The target is a 3D domain-containing protein from Eubacteriales, possibly a single domain of the full protein.

Target sequence: MTQSRGAPEPHIERRVMRVTAYTNNDPGMDGRGITASGERTQEGRTIAAPSDIPFGTQIYIPARGTTYIVTDRGGAIVGDRLDLYMESRAEALHFGVQELEVWIREELYD

Starting minibinder: MSVLEEATAEFRALARAPGSGEVLAKAEAAFKRYTRRLKELKDPGERKFLYDVFKNYYERVVRLSQ

Backbone model:
């Protein structure tokens, strides 16, 4: 059953999250590059987030100067964790694990 | 009312009636108006992020009209 929400006041949430990085070619990946929401992975756009952050949510990371769209999930991506798509495995490994401030704008449509 | 609140309300209304050239023209005009108003913001990060938010709103109207 789809429930229409009222029109709550829009806002931008700022919080610190643990950010890691992944590629299509990580061990255990099938290499297809299709996100959980069904689109192709794209550097500079794709980010995986916990299921309580809806697909379509925009996340800006000031340290990187880029806004990402939540289109992906992962079994380990829970709590205050994000997984940032990168095309280069070397860059993903270099990125490591970072605690970063992120700005979140949740899409308010159902 | 903030620029974010105004833009959110206007793009929500446009998204509910997709599929006409009139709606698409209104969405494009709204995107231009709201992005112009972002110049009044002093914080470059806020300008960048709100621009991306408004672009996503506009693109959603376009997608829903296809």
């Amino acid at each position: 059953m789809t429930q229409s929400r009222g029109a709550p006041e829009p806002h931008i949430e700022r919080r610190v999250m643990r950010v890691t990085a992944y590629t299509n070619n990580d061990p255990g990946m099938d290499g297809r590059g299709i996100t959980a929401s069904g689109e192709r992975t794209q550097e500079g756009r794709t980010i995986a987030a916990p299921s309580d952050i809806p697909f379509g949510t925009q996340i800006y990371i000031p340290a990187r100067g880029t806004t990402y769209i939540v289109t992906d999930r992962g079994g380990a991506i829970v709590g205050d964790r994000l997984d940032l798509y990168m095309e280069s495995r070397a860059e993903a490994l270099h990125f490591g694990v970072q605690e970063l401030e992120v700005w979140i704008r949740e899409e308010l449509y159902d | 009312m903030s620029v974010l609140e105004e833009a959110t309300a206007e793009f929500r209304a446009l998204a509910r009636a997709p599929g006409s050239g009139e709606v698409l023209a209104k969405a494009e005009a709204a995107f231009k108006r709201y992005t112009r108003r972002l110049k009044e913001l002093k914080d470059p990060g806020e300008r960048k992020f709100l621009y991306d938010v408004f672009k996503n709103y506009y693109e959603r109207v376009v997608r829903l009209s296809q």

All structures and effects here were computed rather than measured, with each outcome drawn from a comparison of predicted interfaces.

The first candidate, Glu5→Asp in the binder's first helix, was predicted to be tolerated, with no real change. Glutamate had only grazed the target's Pro10, and the shorter aspartate sat near the like-charged target residue Glu9. With little apparently at stake in this contact, the starting design remained the baseline.

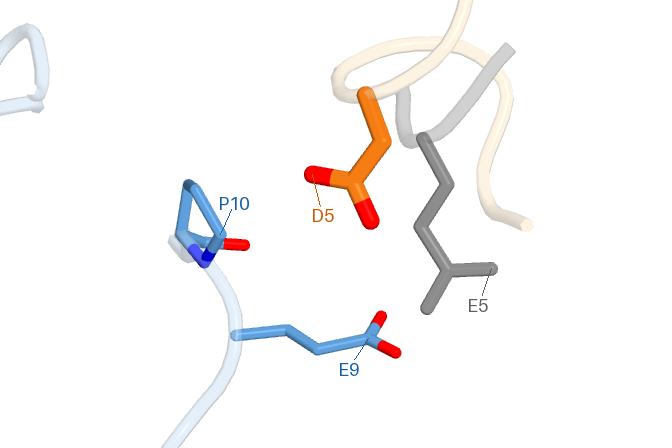
Glu5→Asp beside the target's Glu9 and Pro10, with the old side chain in gray, the new one in orange and target residues in blue. Throughout, dashed lines are the polar contacts of just the one model drawn; the description keeps to bonds found in a majority of the models.

With Thr8→Ile + Tyr57→Asp, the modelled interface improved. In the first helix, isoleucine gave up threonine's hydrogen bond to the target's Arg105 and rested against that arginine and Leu108. In the third helix, aspartate replaced tyrosine's hydrogen bond and packing with a salt bridge to the same arginine. Pairing opposite charges was a plausible gain, though this candidate could not separate the swaps. Both entered the baseline.

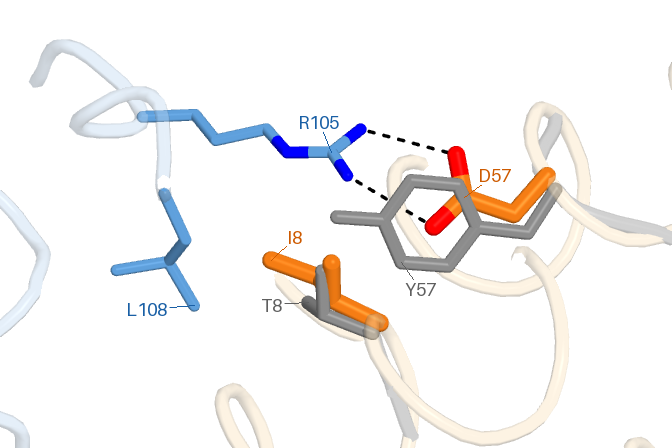
Thr8→Ile + Tyr57→Asp near the target's Arg105 and Leu108, with the old binder laid onto the new pose.

Arg12→Lys, in the first helix, was predicted to be advantageous. Lysine kept the hydrogen bond to the backbone of the target's Leu108, while its packing shifted from Leu108 to Tyr109. Elsewhere, the binder's Asp43 gained a salt bridge to the target's Arg14, and Glu46 a hydrogen bond to the target's backbone at Glu9. The slimmer side chain may have let the binder settle differently, and it was carried forward.

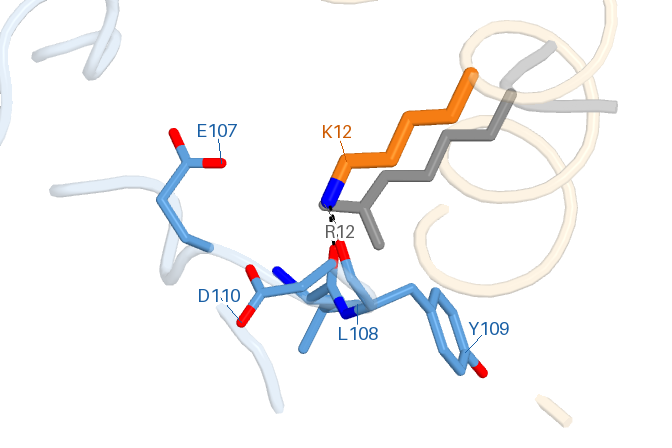
Arg12→Lys alongside target residues Glu107, Leu108, Tyr109 and Asp110.

The modelled interface deteriorated sharply with Gly45→Tyr + Asn56→His, both in the third helix. Tyrosine lay against the target's Tyr60, Pro62 and Trp103, where glycine had made little contact. Histidine still touched the target's Gln58 but lost asparagine's hydrogen bond to it and the contact with Ile69. Either the added bulk or the missing bond could have been responsible, and neither swap was kept.

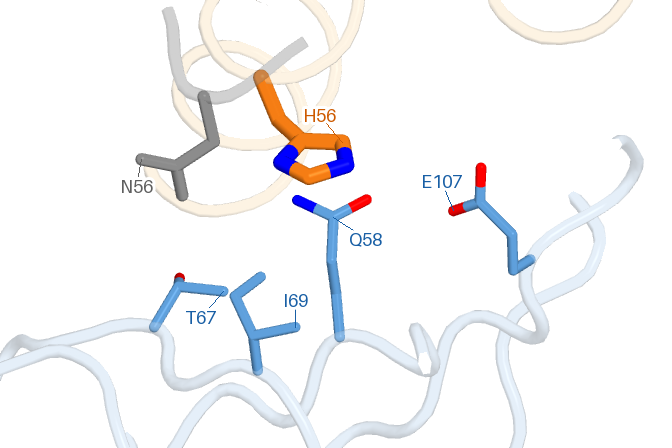
Asn56→His with the target's Gln58, Thr67, Ile69 and Glu107.

Val53→Ala was predicted to bind much more weakly. From the third helix, valine had touched both Gln58 and Arg105 on the target's strands, whereas alanine reached only Arg105. Removing the methyl branches probably left a gap in the interface, so valine stayed.

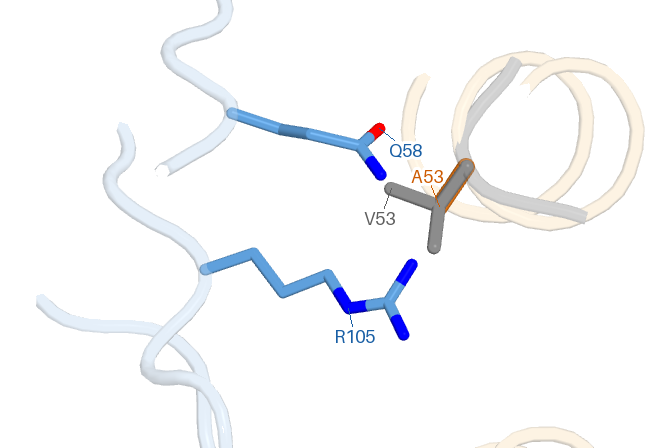
Val53→Ala next to the target's Gln58 and Arg105.

For Asn56→Leu, the predicted effect was negative. Leucine is close to asparagine in size, but its side chain cannot hydrogen bond, and it merely brushed the target's Arg45, Gln58 and Ile69. Like histidine, it lost the bond to Gln58, suggesting that a small amide fitted this spot better. The baseline was unchanged.

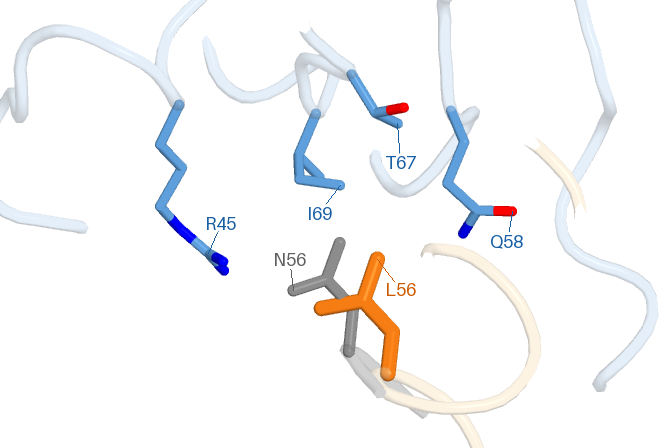
Asn56→Leu among the target's Arg45, Gln58, Thr67 and Ile69.

Val53→Tyr was predicted to be severely damaging and was discarded. The binder could no longer be placed on the target with confidence, so tyrosine's contacts could not be read. The space valine filled by the target's Gln58 and Arg105 was probably too small for an aromatic ring, just as it seemed too large for alanine.

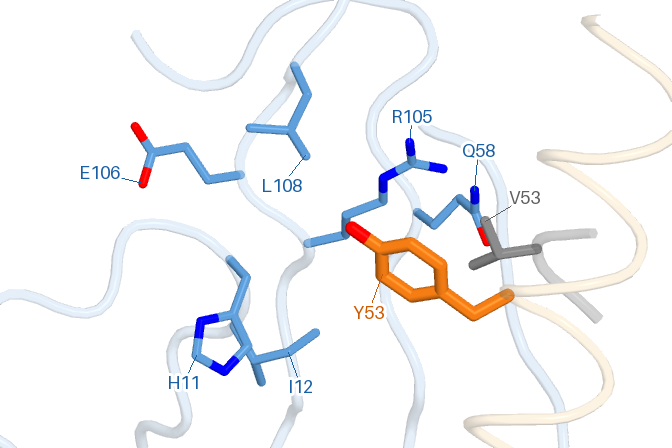
Val53→Tyr with target residues His11, Ile12, Gln58, Arg105, Glu106 and Leu108.

Ser2→Lys, in the binder's opening loop, had a strongly negative predicted effect. Serine had hydrogen bonded to the target's Glu9 and nestled against Pro10. Lysine might have paired with that glutamate, yet it found no lasting partner, and the bonds gained earlier by the binder's Asp43 and Glu46 disappeared too. A short polar side chain seemed to suit this close approach, and serine was retained.

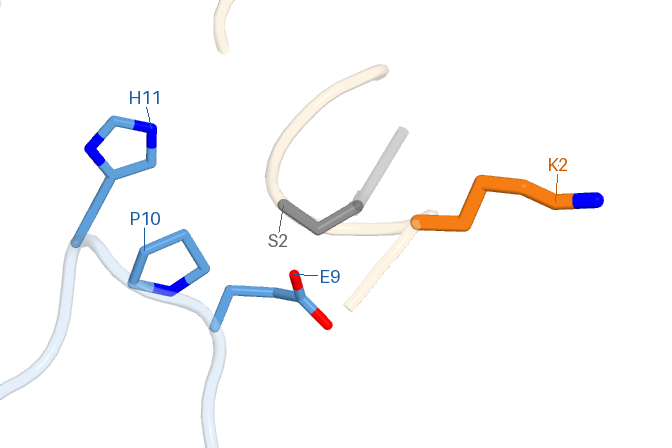
Ser2→Lys near the target's Glu9, Pro10 and His11.

Ile8→Thr, a return to the starting residue, was predicted to bind more tightly and became the baseline. Threonine restored the hydrogen bond to the target's Arg105 while still touching Leu108, as befits a side chain with both a hydroxyl and a methyl group. This suggested that Asp57 had driven the earlier paired gain, although position 12 had also changed in the meantime.

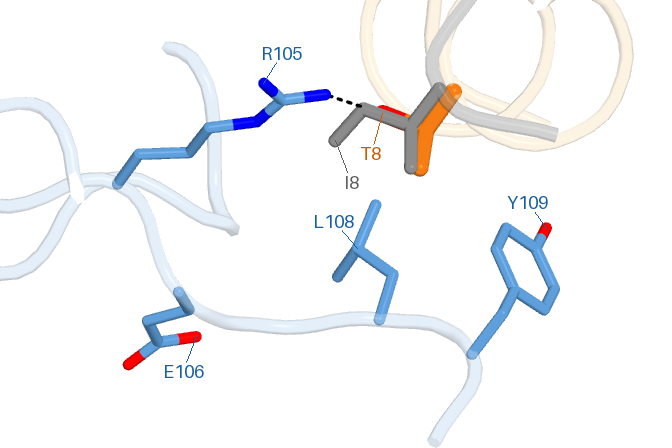
Ile8→Thr with the target's Arg105, Glu106, Leu108 and Tyr109.

Asp43→Glu + Asp57→Glu was predicted to be damaging. In this baseline, the binder's loop residue Asp43 only skimmed the target's Arg14 and Trp103, and glutamate formed a salt bridge with the former and leaned on the latter. Glu57 preserved the salt bridge to the target's Arg105. These contacts did not explain the decline, though the binder's Leu4 and Asp52 lost interactions elsewhere. Both aspartates stayed.

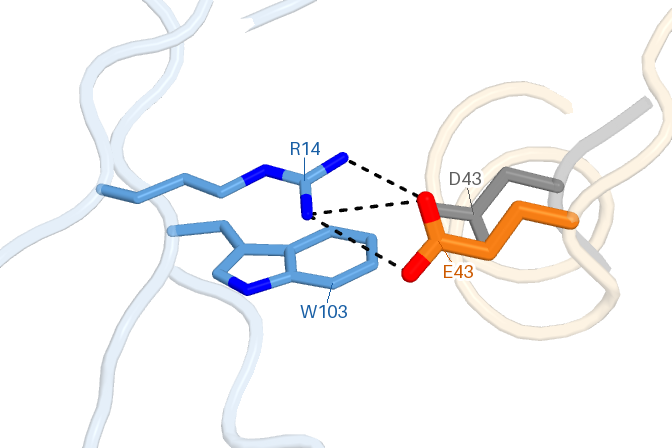
Asp43→Glu beside the target's Arg14 and Trp103.

With Leu50→Asn in the third helix, the modelled interface deteriorated greatly. Leucine had made a hydrophobic contact with the target's Ile12, while asparagine held no consistent contact. A polar amide was probably a poor partner for that oily side chain, and the swap was dropped.

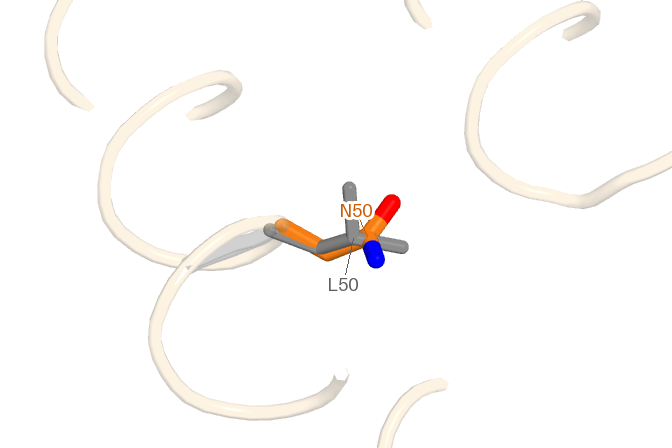
Leu50→Asn, with the old binder laid onto the new pose and no target residue near enough to be drawn.

Lys12→Gln was predicted to bind more weakly. In this baseline, lysine lay along the target's Tyr109 and hydrogen bonded to its backbone. Glutamine bonded to the backbone of Leu108 instead and lost the packing. It also lacked a positive charge, which may have mattered beside the target's acidic tail. Lysine remained.

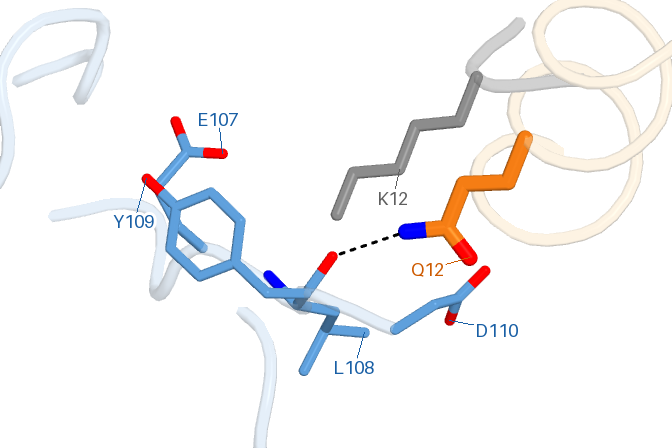
Lys12→Gln alongside the target's Glu107, Leu108, Tyr109 and Asp110.

The predicted effect of Glu46→Ala, in the third helix, was heavily negative. Glutamate had formed a salt bridge with the target's Arg14 and rested against Trp103. Alanine kept only a faint touch on the tryptophan. Both charge and reach were likely useful here, and the baseline kept its glutamate.

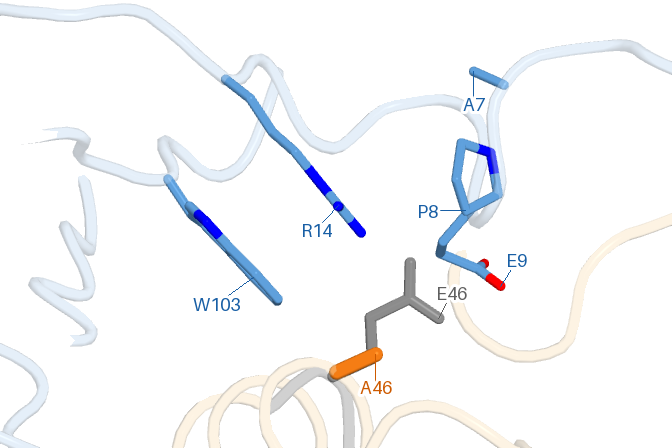
Glu46→Ala with the target's Ala7, Pro8, Glu9, Arg14 and Trp103.

The modelled interface improved with Lys39→Pro, in the second helix. Neither residue had a persistent target contact, so direct interactions could not explain the result. Proline restricts the backbone and may have reshaped the nearby loop leading into the third helix. There, the binder's Phe49 gained contact with the target's Ile59, and Asn56 recovered a hydrogen bond to Gln58 that had lapsed when Thr8 returned. Proline joined the baseline.

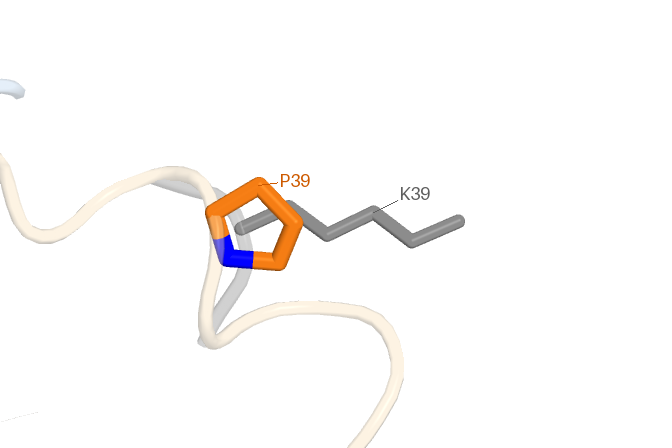
Lys39→Pro, with no target residue close enough to be drawn.

For Lys26→Arg + Val53→Ala, binding was predicted to weaken. Position 26, in the second helix, made no stable target contact with either side chain, while alanine again lost valine's contact with the target's Gln58. The earlier single swap made position 53 the likelier cause. Neither change was adopted.

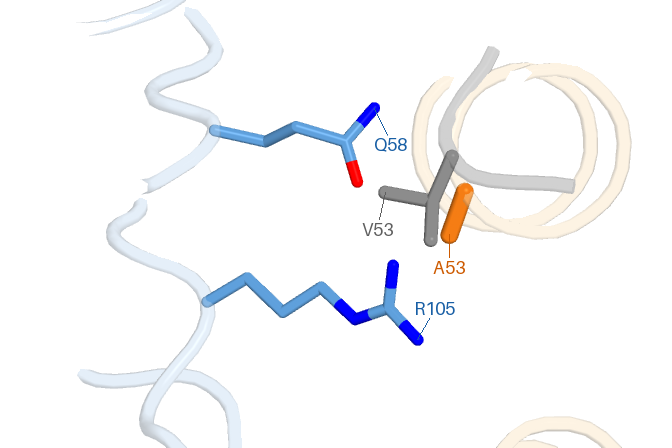
Val53→Ala by the target's Gln58 and Arg105.

Arg16→Lys, in the first helix, was predicted to be tolerated, leaving the design about level. Arginine's salt bridge to the target's terminal Asp110 vanished, and lysine found no replacement. A bridge to a potentially mobile chain end may have been worth little. The baseline kept arginine.

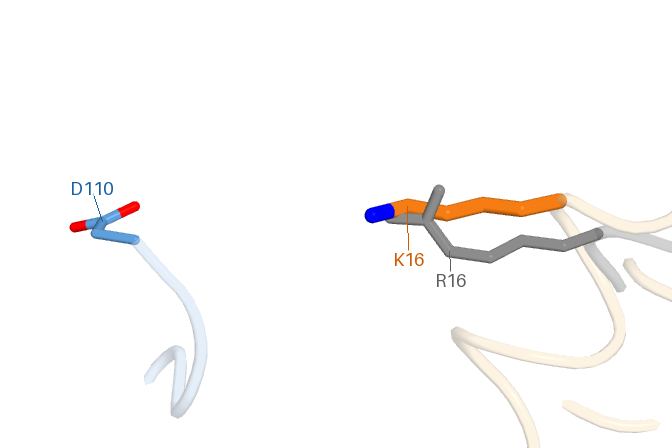
Arg16→Lys with the target's Asp110.

Val53→Ala, tried alone on the baseline containing Pro39, was predicted to be damaging, though less severely than on its first trial. Alanine again touched the target's Arg105 but not Gln58, and the binder's Glu40, Lys42 and Glu46 lost contacts with the target's N-terminal loop. This showed that the decline did not require Arg26, and valine stayed.

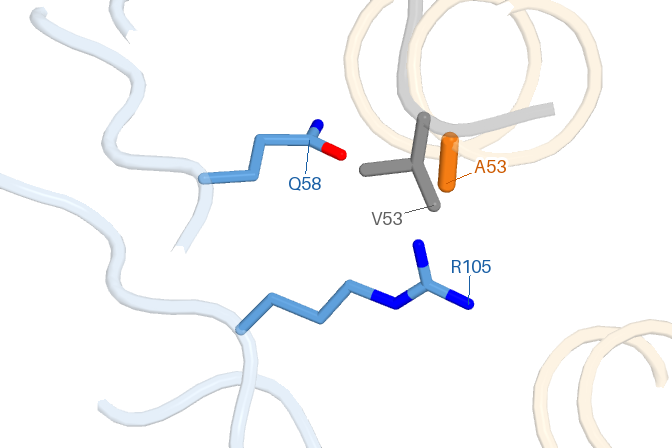
Val53→Ala shown with the target's Gln58 and Arg105.

The best design overall was therefore the baseline carrying Arg12→Lys + Lys39→Pro + Tyr57→Asp. Its modelled interface was confident, and it was predicted to bind far more tightly than the starting design.

Final sequence: MSVLEEATAEFKALARAPGSGEVLAKAEAAFKRYTRRLPELKDPGERKFLYDVFKNDYERVVRLSQ

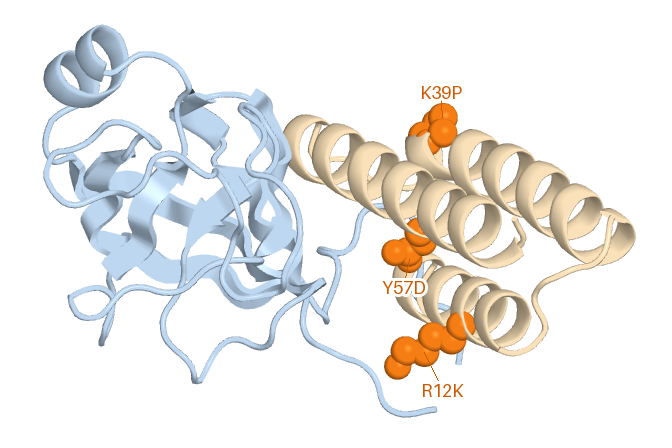
The whole final complex, with the target in pale blue, the binder in pale orange and side chains that differ from the start as orange spheres.

The predictions favored a closely fitted third helix lying across the target's strands. The binder's Phe49, never swapped, sat at the center, touching target residues that included Ile12, Tyr60 and Trp103. Around it, the preferred side chains were a hydrophobic leucine at 50 against the target's Ile12, a compact branched valine at 53 by Gln58 and Arg105, and an asparagine at 56 able to bond with Gln58. Acidic Glu46 and Asp57 met the target's Arg14 and Arg105.

Toward the binder's N-terminus, the models favored small hydroxyl groups at positions 2 and 8, bonding to the target's Glu9 and Arg105, and lysine at 12 beside its acidic tail. Proline at 39 appeared to help indirectly. They argued against shrinking or greatly enlarging Val53, making position 50 polar, removing the Glu46 side chain, or putting lysine at 2, glutamine at 12 or leucine at 56. Adding bulk at 45 and 56 together, or lengthening the acids at 43 and 57 together, was also disfavored despite the new contacts it brought.